# Reading a nanobody's interface with a fimbrial protein

The surface this nanobody covers has a hydrophobic patch on the target's strands, bordered by loops rich in acidic and polar side chains. The target is a fimbrial protein from Photobacterium leiognathi. All structures and outcomes here are computed, and none has been measured in an experiment.

The target sequence: MKKTSININFENCSESIESVKLKLSGNPDTIDSNTLLVNGDKYMGFSILFLTLDDEQLNLNGDAKVINFNDGKDKSITFSASLNQTTLDVSEGAFSARATFEVEYQ

The starting nanobody: QVQLVESGGGSVQAGGSLRLSCAASGSTWPPKAWGWFRQAPGKEREGVAALNAFFGTTYYADSVKGRFTVSLDNAKNTVYLQMNSLKPEDTALYYCAARETVYYGLLRPSAYDYWGQGTQVTVSA

Here is the predicted structure of the unmutated complex.
Amino acid sequence: MKKTSININFENCSESIESVKLKLSGNPDTIDSNTLLVNGDKYMGFSILFLTLDDEQLNLNGDAKVINFNDGKDKSITFSASLNQTTLDVSEGAFSARATFEVEYQ
Amino acid sequence: QVQLVESGGGSVQAGGSLRLSCAASGSTWPPKAWGWFRQAPGKEREGVAALNAFFGTTYYADSVKGRFTVSLDNAKNTVYLQMNSLKPEDTALYYCAARETVYYGLLRPSAYDYWGQGTQVTVSA
């Protein structure tokens, strides 16, 4: 399963901040409600699933999860997205999706 | 809510084979992780084999590597444990476990929220 990295950089953070709580919000998929619904001409047979770098699922509309800043001096986090098949047959074509990422400094 | 139904346990002589099955049912998409565990009398439950269904990776305890194979039939929402070259020390109550989300450390019982009732495997010398 192919993963696409998502990197968020934080500017003007206190040196004492080492992590964030990350919460994802959006329209849940009708079959796998922990994952993000994609919008197409019809139900596409897949959704978007988000993962930590340790390959732990980040549930859509779930409890916030603590994510440590990446190594180095810059304050940033990385997580990933992957397509999640929800039906035996999947549709081809254009699709879109929207998610809101909320962060709280720790 | 996931429900797990195990089958295929029984008695066999050493050197023999058995195949365990575990079917999941519920209103949600199939589990993202499956595990097989066993518990012999007087021992702690131990991870035997596991499958990350999202990435298609499998994991085995050292004691069963090369003899046991875990596999998944997504269409039937059923995981299997093929047990070959069975030994008396494989005698145990075997449990199926499942998790709805992608996770790691899949040979640990704490990774799973849903458990089957167990099926007995007895291997005689």
């Amino acid at each position: 399963m192919k993963k696409t990295s998502i990197n968020i950089n934080f500017e003007n953070c206190s040196e004492s901040i080492e992590s964030v709580k990350l919460k994802l919000s959006g329209n849940p998929d009708t079959i796998d409600s922990n994952t993000l619904l994609v919008n197409g001409d019809k139900y596409m047979g897949f959704s978007i699933l988000f993962l930590t770098l340790d390959d732990e699922q980040l549930n859509l509309n779930g409890d916030a999860k603590v994510i440590n800043f990446n190594d180095g001096k810059d304050k940033s986090i990385t997580f990933s997205a992957s397509l999640n098949q929800t039906t035996l047959d999947v549709s081809e074509g254009a699709f879109s999706a929207r998610a809101t990422f909320e962060v709280e400094y720790q | 809510q996931v429900q797990l139904v195990e089958s295929g346990g029984g008695s066999v002589q050493a050197g023999g084979s058995l195949r365990l099955s575990c079917a999941a049912s519920g209103s949600t998409w199939p589990p993202k992780a499956w595990g097989w565990f066993r518990q012999a009398p007087g021992k702690e439950r131990e991870g035997v084999a596991a499958l990350n269904a999202f990435f298609g990776t499998t994991y085995y305890a050292d004691s069963v590597k090369g003899r046991f194979t875990v596999s998944l039939d997504n269409a039937k929402n059923t995981v299997y444990l093929q047990m070959n070259s069975l030994k008396p020390e494989d005698t145990a109550l075997y449990y199926c476990a499942a998790r709805e989300t992608v996770y790691y450390g899949l040979l640990r019982p704490s990774a799973y929220d849903y458990w089957g009732q167990g099926t007995q495997v007895t291997v005689s010398a």

Numbering runs sequentially along each chain, without an antibody scheme. Each mutant is built from and compared with the template, the best design so far. Mutations are always in the nanobody, whose binding loops are CDR1, CDR2 and CDR3.

## The strands and the acidic loop

What happens with Phe55→Ser, Tyr103→Trp and Tyr104→Phe together? The mutant comes out far behind in the prediction, with no reliable docked structure. In the template, CDR2's Phe55 rests on the target's Met1, Lys3, Leu51 and Asp55. In CDR3, Tyr103 lies against the target's Glu56, and Tyr104 against Asp54 and Glu56. Losing a ring and two hydroxyls could hurt in several ways.

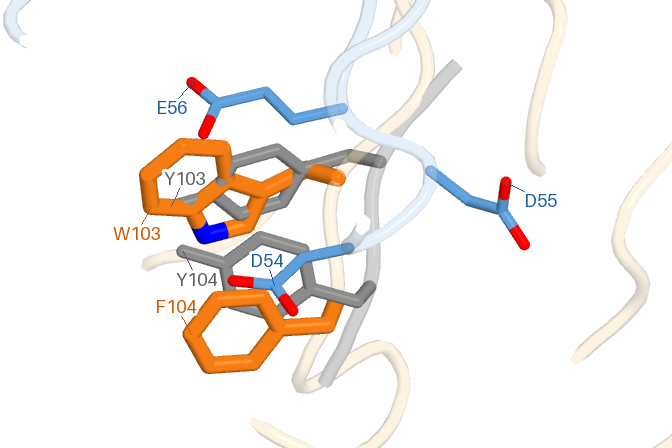
Tyr103→Trp and Tyr104→Phe are overlaid on the template's pose near Asp54 and Glu56, with old side chains gray, new ones orange and target residues blue. Dashes in these pictures mark polar contacts in a single prediction; the discussion ignores those that don't recur across predictions.

How about Phe54→Met, Val102→Ala and Tyr103→His? This trio also falls far behind, and its position on the target is uncertain. Phe54 in CDR2 ordinarily covers the target's Met1, Leu49, Ser82 and Asn84, while Val102 in CDR3 sits on Leu49 and Leu51. Flexible methionine and small alanine may cover this patch poorly, though the histidine could share the blame.

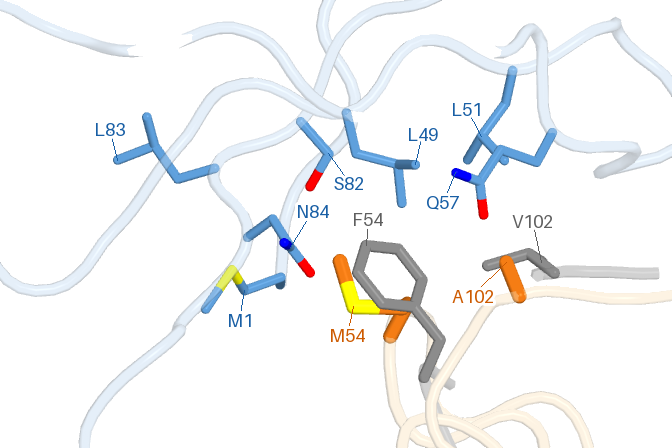
Phe54→Met and Val102→Ala are shown with the target's Met1, Leu49, Leu51 and Asn84.

What does Tyr104→Arg do alone? It comes out behind in the prediction. Arginine keeps tyrosine's packing against the target's Asp54 and Glu56 and adds a salt bridge to Asp54. The contacts don't explain the setback, but they show that pairing opposite charges is no guarantee of improvement.

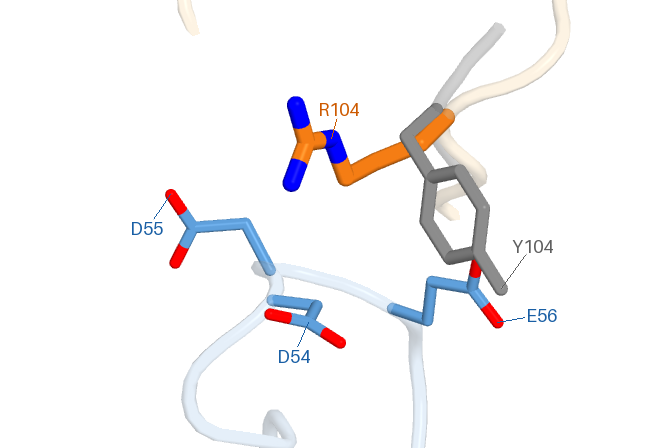
Tyr104→Arg is shown beside the target's Asp54, Asp55 and Glu56.

Can Trp29→Ile, Phe54→Ile and Val102→Leu work together? The prediction puts them far behind, without a dependable placement. CDR1's Trp29 normally lies across the target's Ile31, Gln85, Thr86 and Thr87 and hydrogen-bonds to the Gln85 backbone. Isoleucine cannot make that bond, and the other two mutations reshape the side chains over Leu49. All three replacements are hydrophobic, so that property alone seems insufficient.

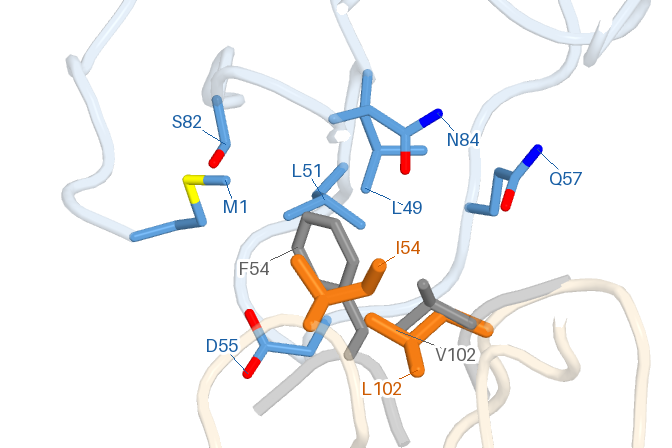
Phe54→Ile and Val102→Leu appear among the target's Met1, Leu49, Leu51 and Gln57.

And if Trp29→Ile is combined with Ala33→Gly and Thr101→Asn? Again the mutant lands far behind, with no trustworthy pose. Besides removing the tryptophan ring, it alters CDR3's Thr101, which leans on the target's Gln57. Ala33 has no stable contact with the target, though glycine might loosen CDR1. These effects cannot be separated here.

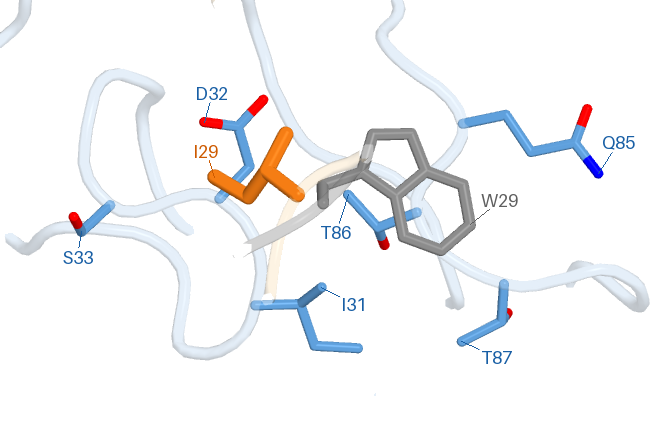
Trp29→Ile is overlaid on the template's pose near the target's Ile31, Gln85, Thr86 and Thr87.

## Around the target's leucines and Gln57

Is there room for Val102→His? This single mutation comes out far behind, and no convincing complex forms in the model. Valine does two jobs: its side chain meets the target's Leu49 and Leu51, while its backbone hydrogen-bonds to Gln57, including that residue's backbone. A larger, polar ring probably fits the leucines badly and may push those bonds out of line.

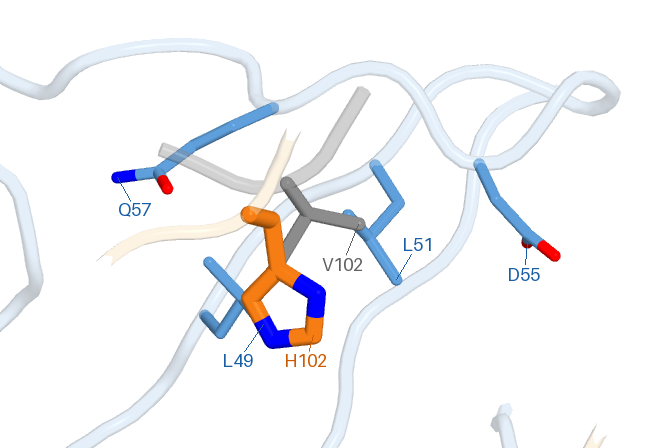
Val102→His is shown with the target's Leu49, Leu51 and Gln57.

What about Thr101→Asn by itself? It trails far behind in the prediction, with the docking unresolved. Threonine's only steady contact is with the target's Gln57, so the size of the loss is striking. Its branched side chain may help shape the backbone for neighboring Val102 in a way asparagine cannot.

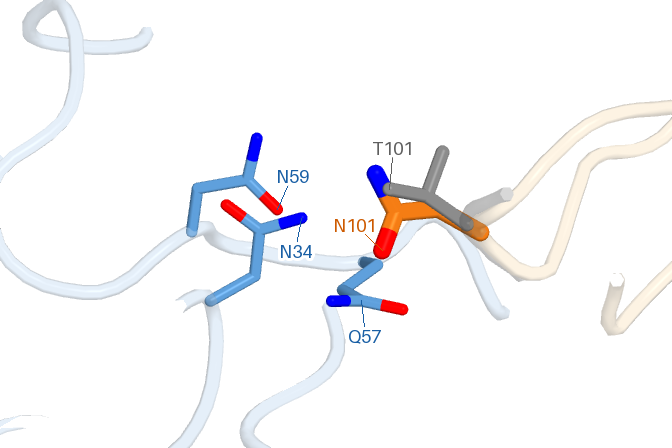
Thr101→Asn is overlaid on the template's pose beside the target's Asn34, Gln57 and Asn59.

How does Val102→Asp fare? Far behind is where the prediction leaves it, again without a credible pose. Aspartate is close to valine in size, but would put a negative charge against the target's two leucines, near an already acidic loop. Shedding water to sit there is likely to be costly.

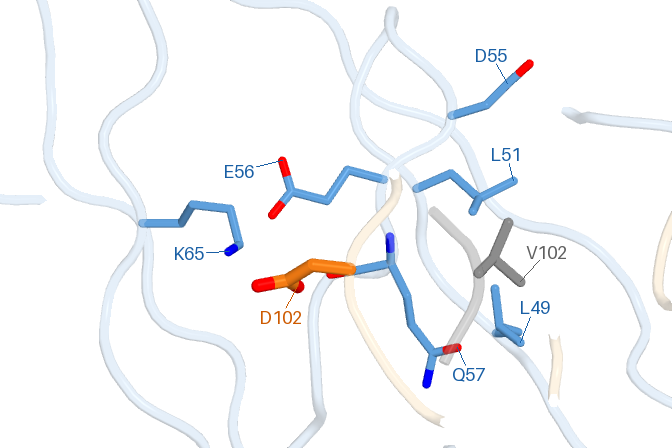
Val102→Asp is overlaid on the template's pose near the target's Leu49, Leu51, Asp55 and Gln57.

What if the only mutation is Tyr104→Phe? The mutant comes out far behind and cannot be placed with confidence. The ring that lay against the target's Asp54 and Glu56 remains, minus its hydroxyl. That hydroxyl makes no identified hydrogen bond in the template, so the explanation is tentative: this acidic edge may prefer a side chain with a polar group.

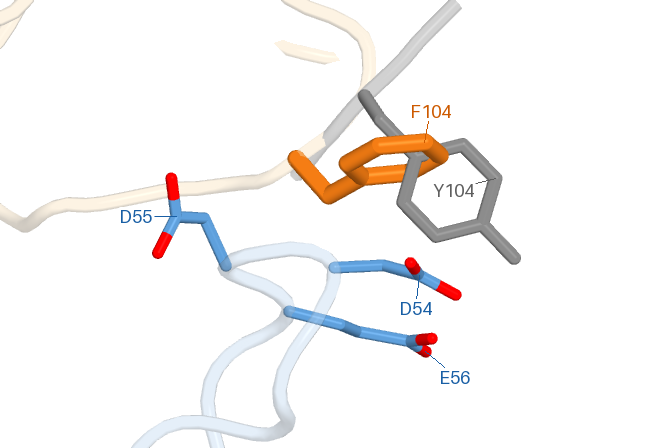
Tyr104→Phe is shown next to the target's Asp54, Asp55 and Glu56.

Does the conservative Val102→Leu make a difference? It does, dropping far behind with no settled pose. Leucine is chemically suited to the target's Leu49 and Leu51, but it is longer than valine and branches farther from the backbone. The site appears to select for shape as well as hydrophobicity.

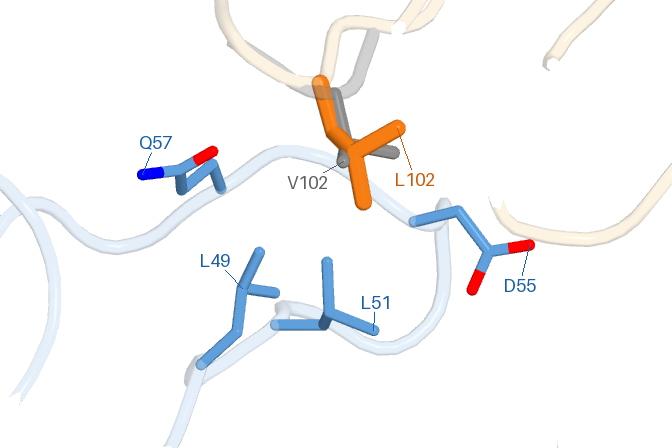
Val102→Leu is shown against the target's Leu49, Leu51 and Gln57.

Where do Phe55→Tyr, Tyr103→Leu and Tyr104→His lead? They come out far behind in the prediction, and the complex is poorly defined. One adds a hydroxyl to the ring that touches the target's Met1 and Leu51, another puts a nonpolar group by Glu56, and the third shrinks the ring by Asp54. Any could be responsible.

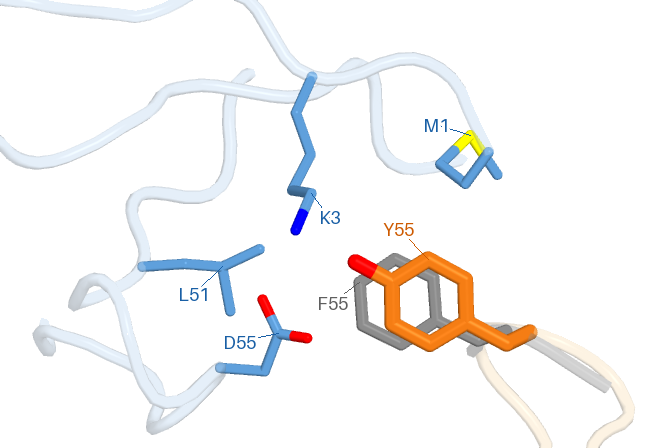
Phe55→Tyr is overlaid on the template's pose among the target's Met1, Lys3, Leu51 and Asp55.

What comes of Val102→Arg? The prediction places it far behind, with no reliable arrangement of the partners. Although the target's Asp55 and Glu56 are nearby, valine's side chain faces the leucines. Long, charged arginine seems a poor match for that compact, oily spot.

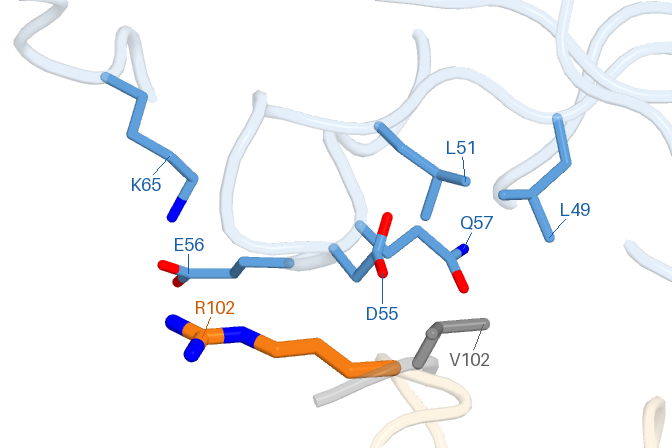
Val102→Arg is overlaid on the template's pose near the target's Leu49, Leu51, Asp55 and Glu56.

## Across the footprint, from Ile31 to Glu56

How do Trp29→Asn, Thr101→Asn and Val102→Ser perform as a set? They end up far behind, their docking uncertain. Small polar groups replace the ring on the target's Ile31 and the valine on its leucines. Since Thr101→Asn is already damaging alone, this says little about the other two.

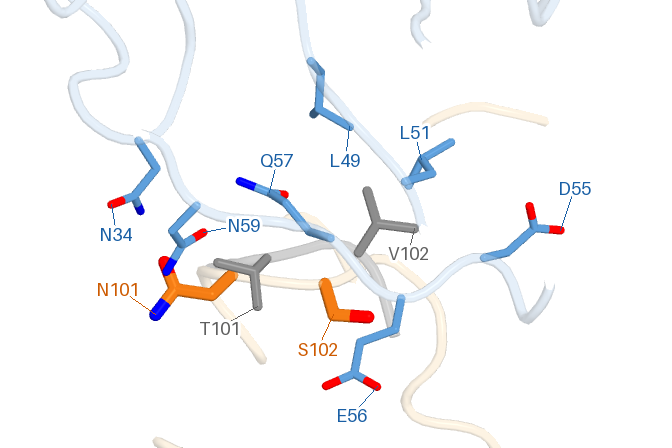
Thr101→Asn and Val102→Ser are overlaid on the template's pose near the target's Leu49, Leu51 and Gln57.

What of Trp29→Ile with Val102→Leu and Tyr103→Ala? This mutant comes out far behind too, lacking a dependable pose. It gives up the rings that meet the target's Gln85 and Glu56, but Val102→Leu could account for the result by itself.

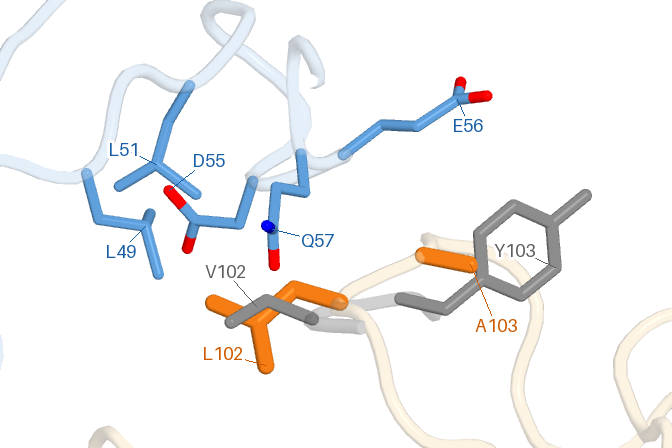
Val102→Leu and Tyr103→Ala are shown with the target's Leu49, Leu51, Glu56 and Gln57.

What follows from Trp29→Phe, Tyr103→Ser and Tyr104→Asn? The mutant comes out ahead in the prediction and becomes the template. Phe29 keeps the target's Ile31 and picks up Asp32, while giving up tryptophan's contacts from Gln85 to Thr87, including the hydrogen bond.

In CDR3, hydrogen bonds take the place of ring packing. Ser103 bonds to the target's Glu56, and Asn104 to both the side chain and backbone of Asp54. The nanobody's unchanged Arg99 also gains a salt bridge to Glu56. Short hydrogen-bond donors plausibly suit these carboxylates, although no single mutation can be credited.

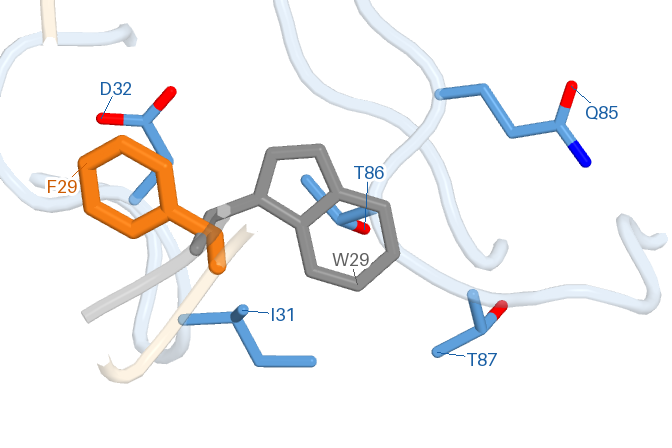
Trp29→Phe is shown with the target's Ile31, Asp32, Gln85, Thr86 and Thr87.

## The patch around the target's Met1

How does the new template respond to Phe55→Leu? It comes out ahead again, and the leucine is carried forward. Leu55 retains the target's Met1 and Asp55 but no longer reaches Lys3 or Leu51. The nanobody's Phe54 now touches Leu51, and Asn104 packs against Glu56, while the Arg99 salt bridge disappears. The smaller side chain may let its neighbors settle more comfortably.

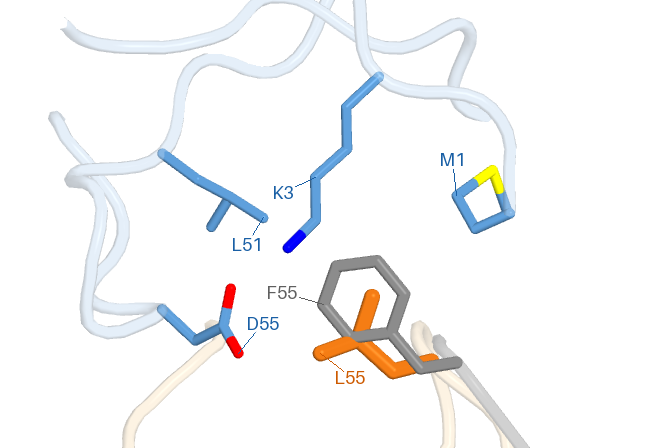
Phe55→Leu is shown among the target's Met1, Lys3, Leu51 and Asp55.

What about Leu55→Val, Thr101→Ser and Ser103→Asn? Modest as they look, they fall far behind in the prediction and leave no clear pose. Valine may be too short for the target's Met1, serine lacks the methyl group of the threonine beside Gln57, and asparagine could misplace the hydrogen bond to Glu56. None is tested alone.

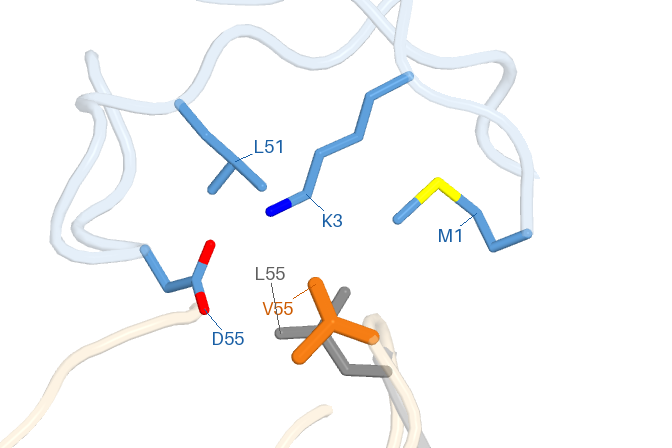
Leu55→Val is shown with the target's Met1, Lys3, Leu51 and Asp55.

And what does Phe54→Tyr bring? It comes out far behind. Tyrosine still rests on the target's Met1, Leu49 and Asn84, and gains hydrogen bonds to Ser82 and the Leu83 backbone. However, it loses Leu51, while Leu55 loses the target's Met1 and Phe29 its Ile31. Accommodating the hydroxyl apparently shifts the nanobody, sacrificing hydrophobic contacts across the interface.

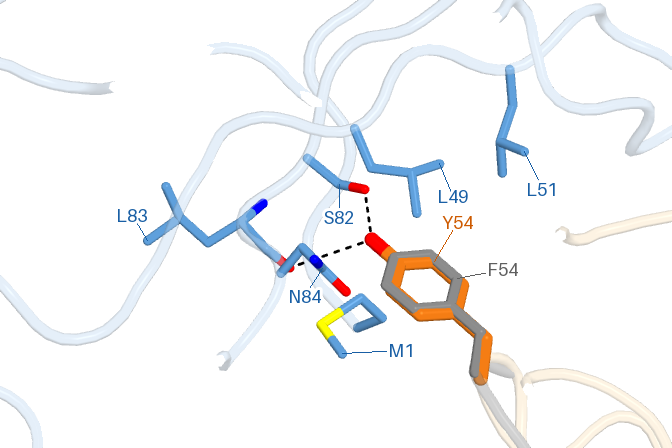
Phe54→Tyr is shown with the target's Met1, Leu49, Leu51, Ser82, Leu83 and Asn84.

## What this surface asks of a binder

The best design carries Trp29→Phe, Phe55→Leu, Tyr103→Ser and Tyr104→Asn. It comes out ahead of the starting nanobody, with a confidently predicted interface.

Its sequence: QVQLVESGGGSVQAGGSLRLSCAASGSTFPPKAWGWFRQAPGKEREGVAALNAFLGTTYYADSVKGRFTVSLDNAKNTVYLQMNSLKPEDTALYYCAARETVSNGLLRPSAYDYWGQGTQVTVSA

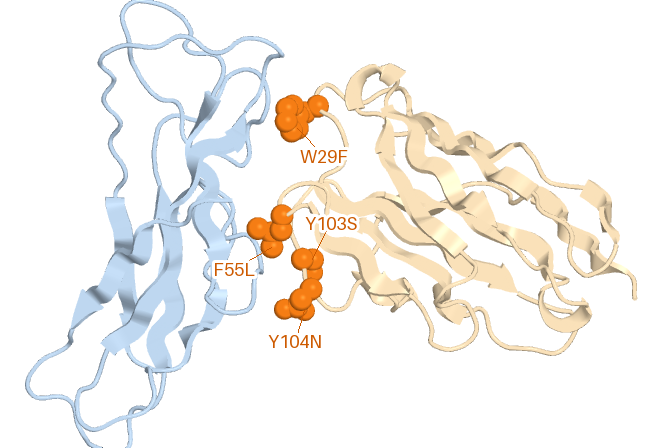
The whole complex shows the target in pale blue and the nanobody in pale orange, with mutated side chains as orange spheres.

The predictions favor closely fitted hydrophobic side chains over the target's Leu49, Leu51 and Met1: Phe54, the smaller Leu55 beside it, and Val102. That valine, with Thr101 next to it, also holds CDR3 against the target's Gln57.

Around this core, they favor short, neutral hydrogen-bond donors, Ser103 and Asn104, facing the target's Asp54 and Glu56, with Phe29 on its Ile31 and Asp32. Those three are supported only as a set. The nanobody's Lys32 keeps its salt bridge to Asp32, though its importance is untested.

The predictions argue against larger or charged residues at the nanobody's position 102, asparagine at 101, tyrosine at 54, and phenylalanine or arginine at 104. On this surface, an extra hydrogen bond or salt bridge appears to count for less than preserving the overall fit.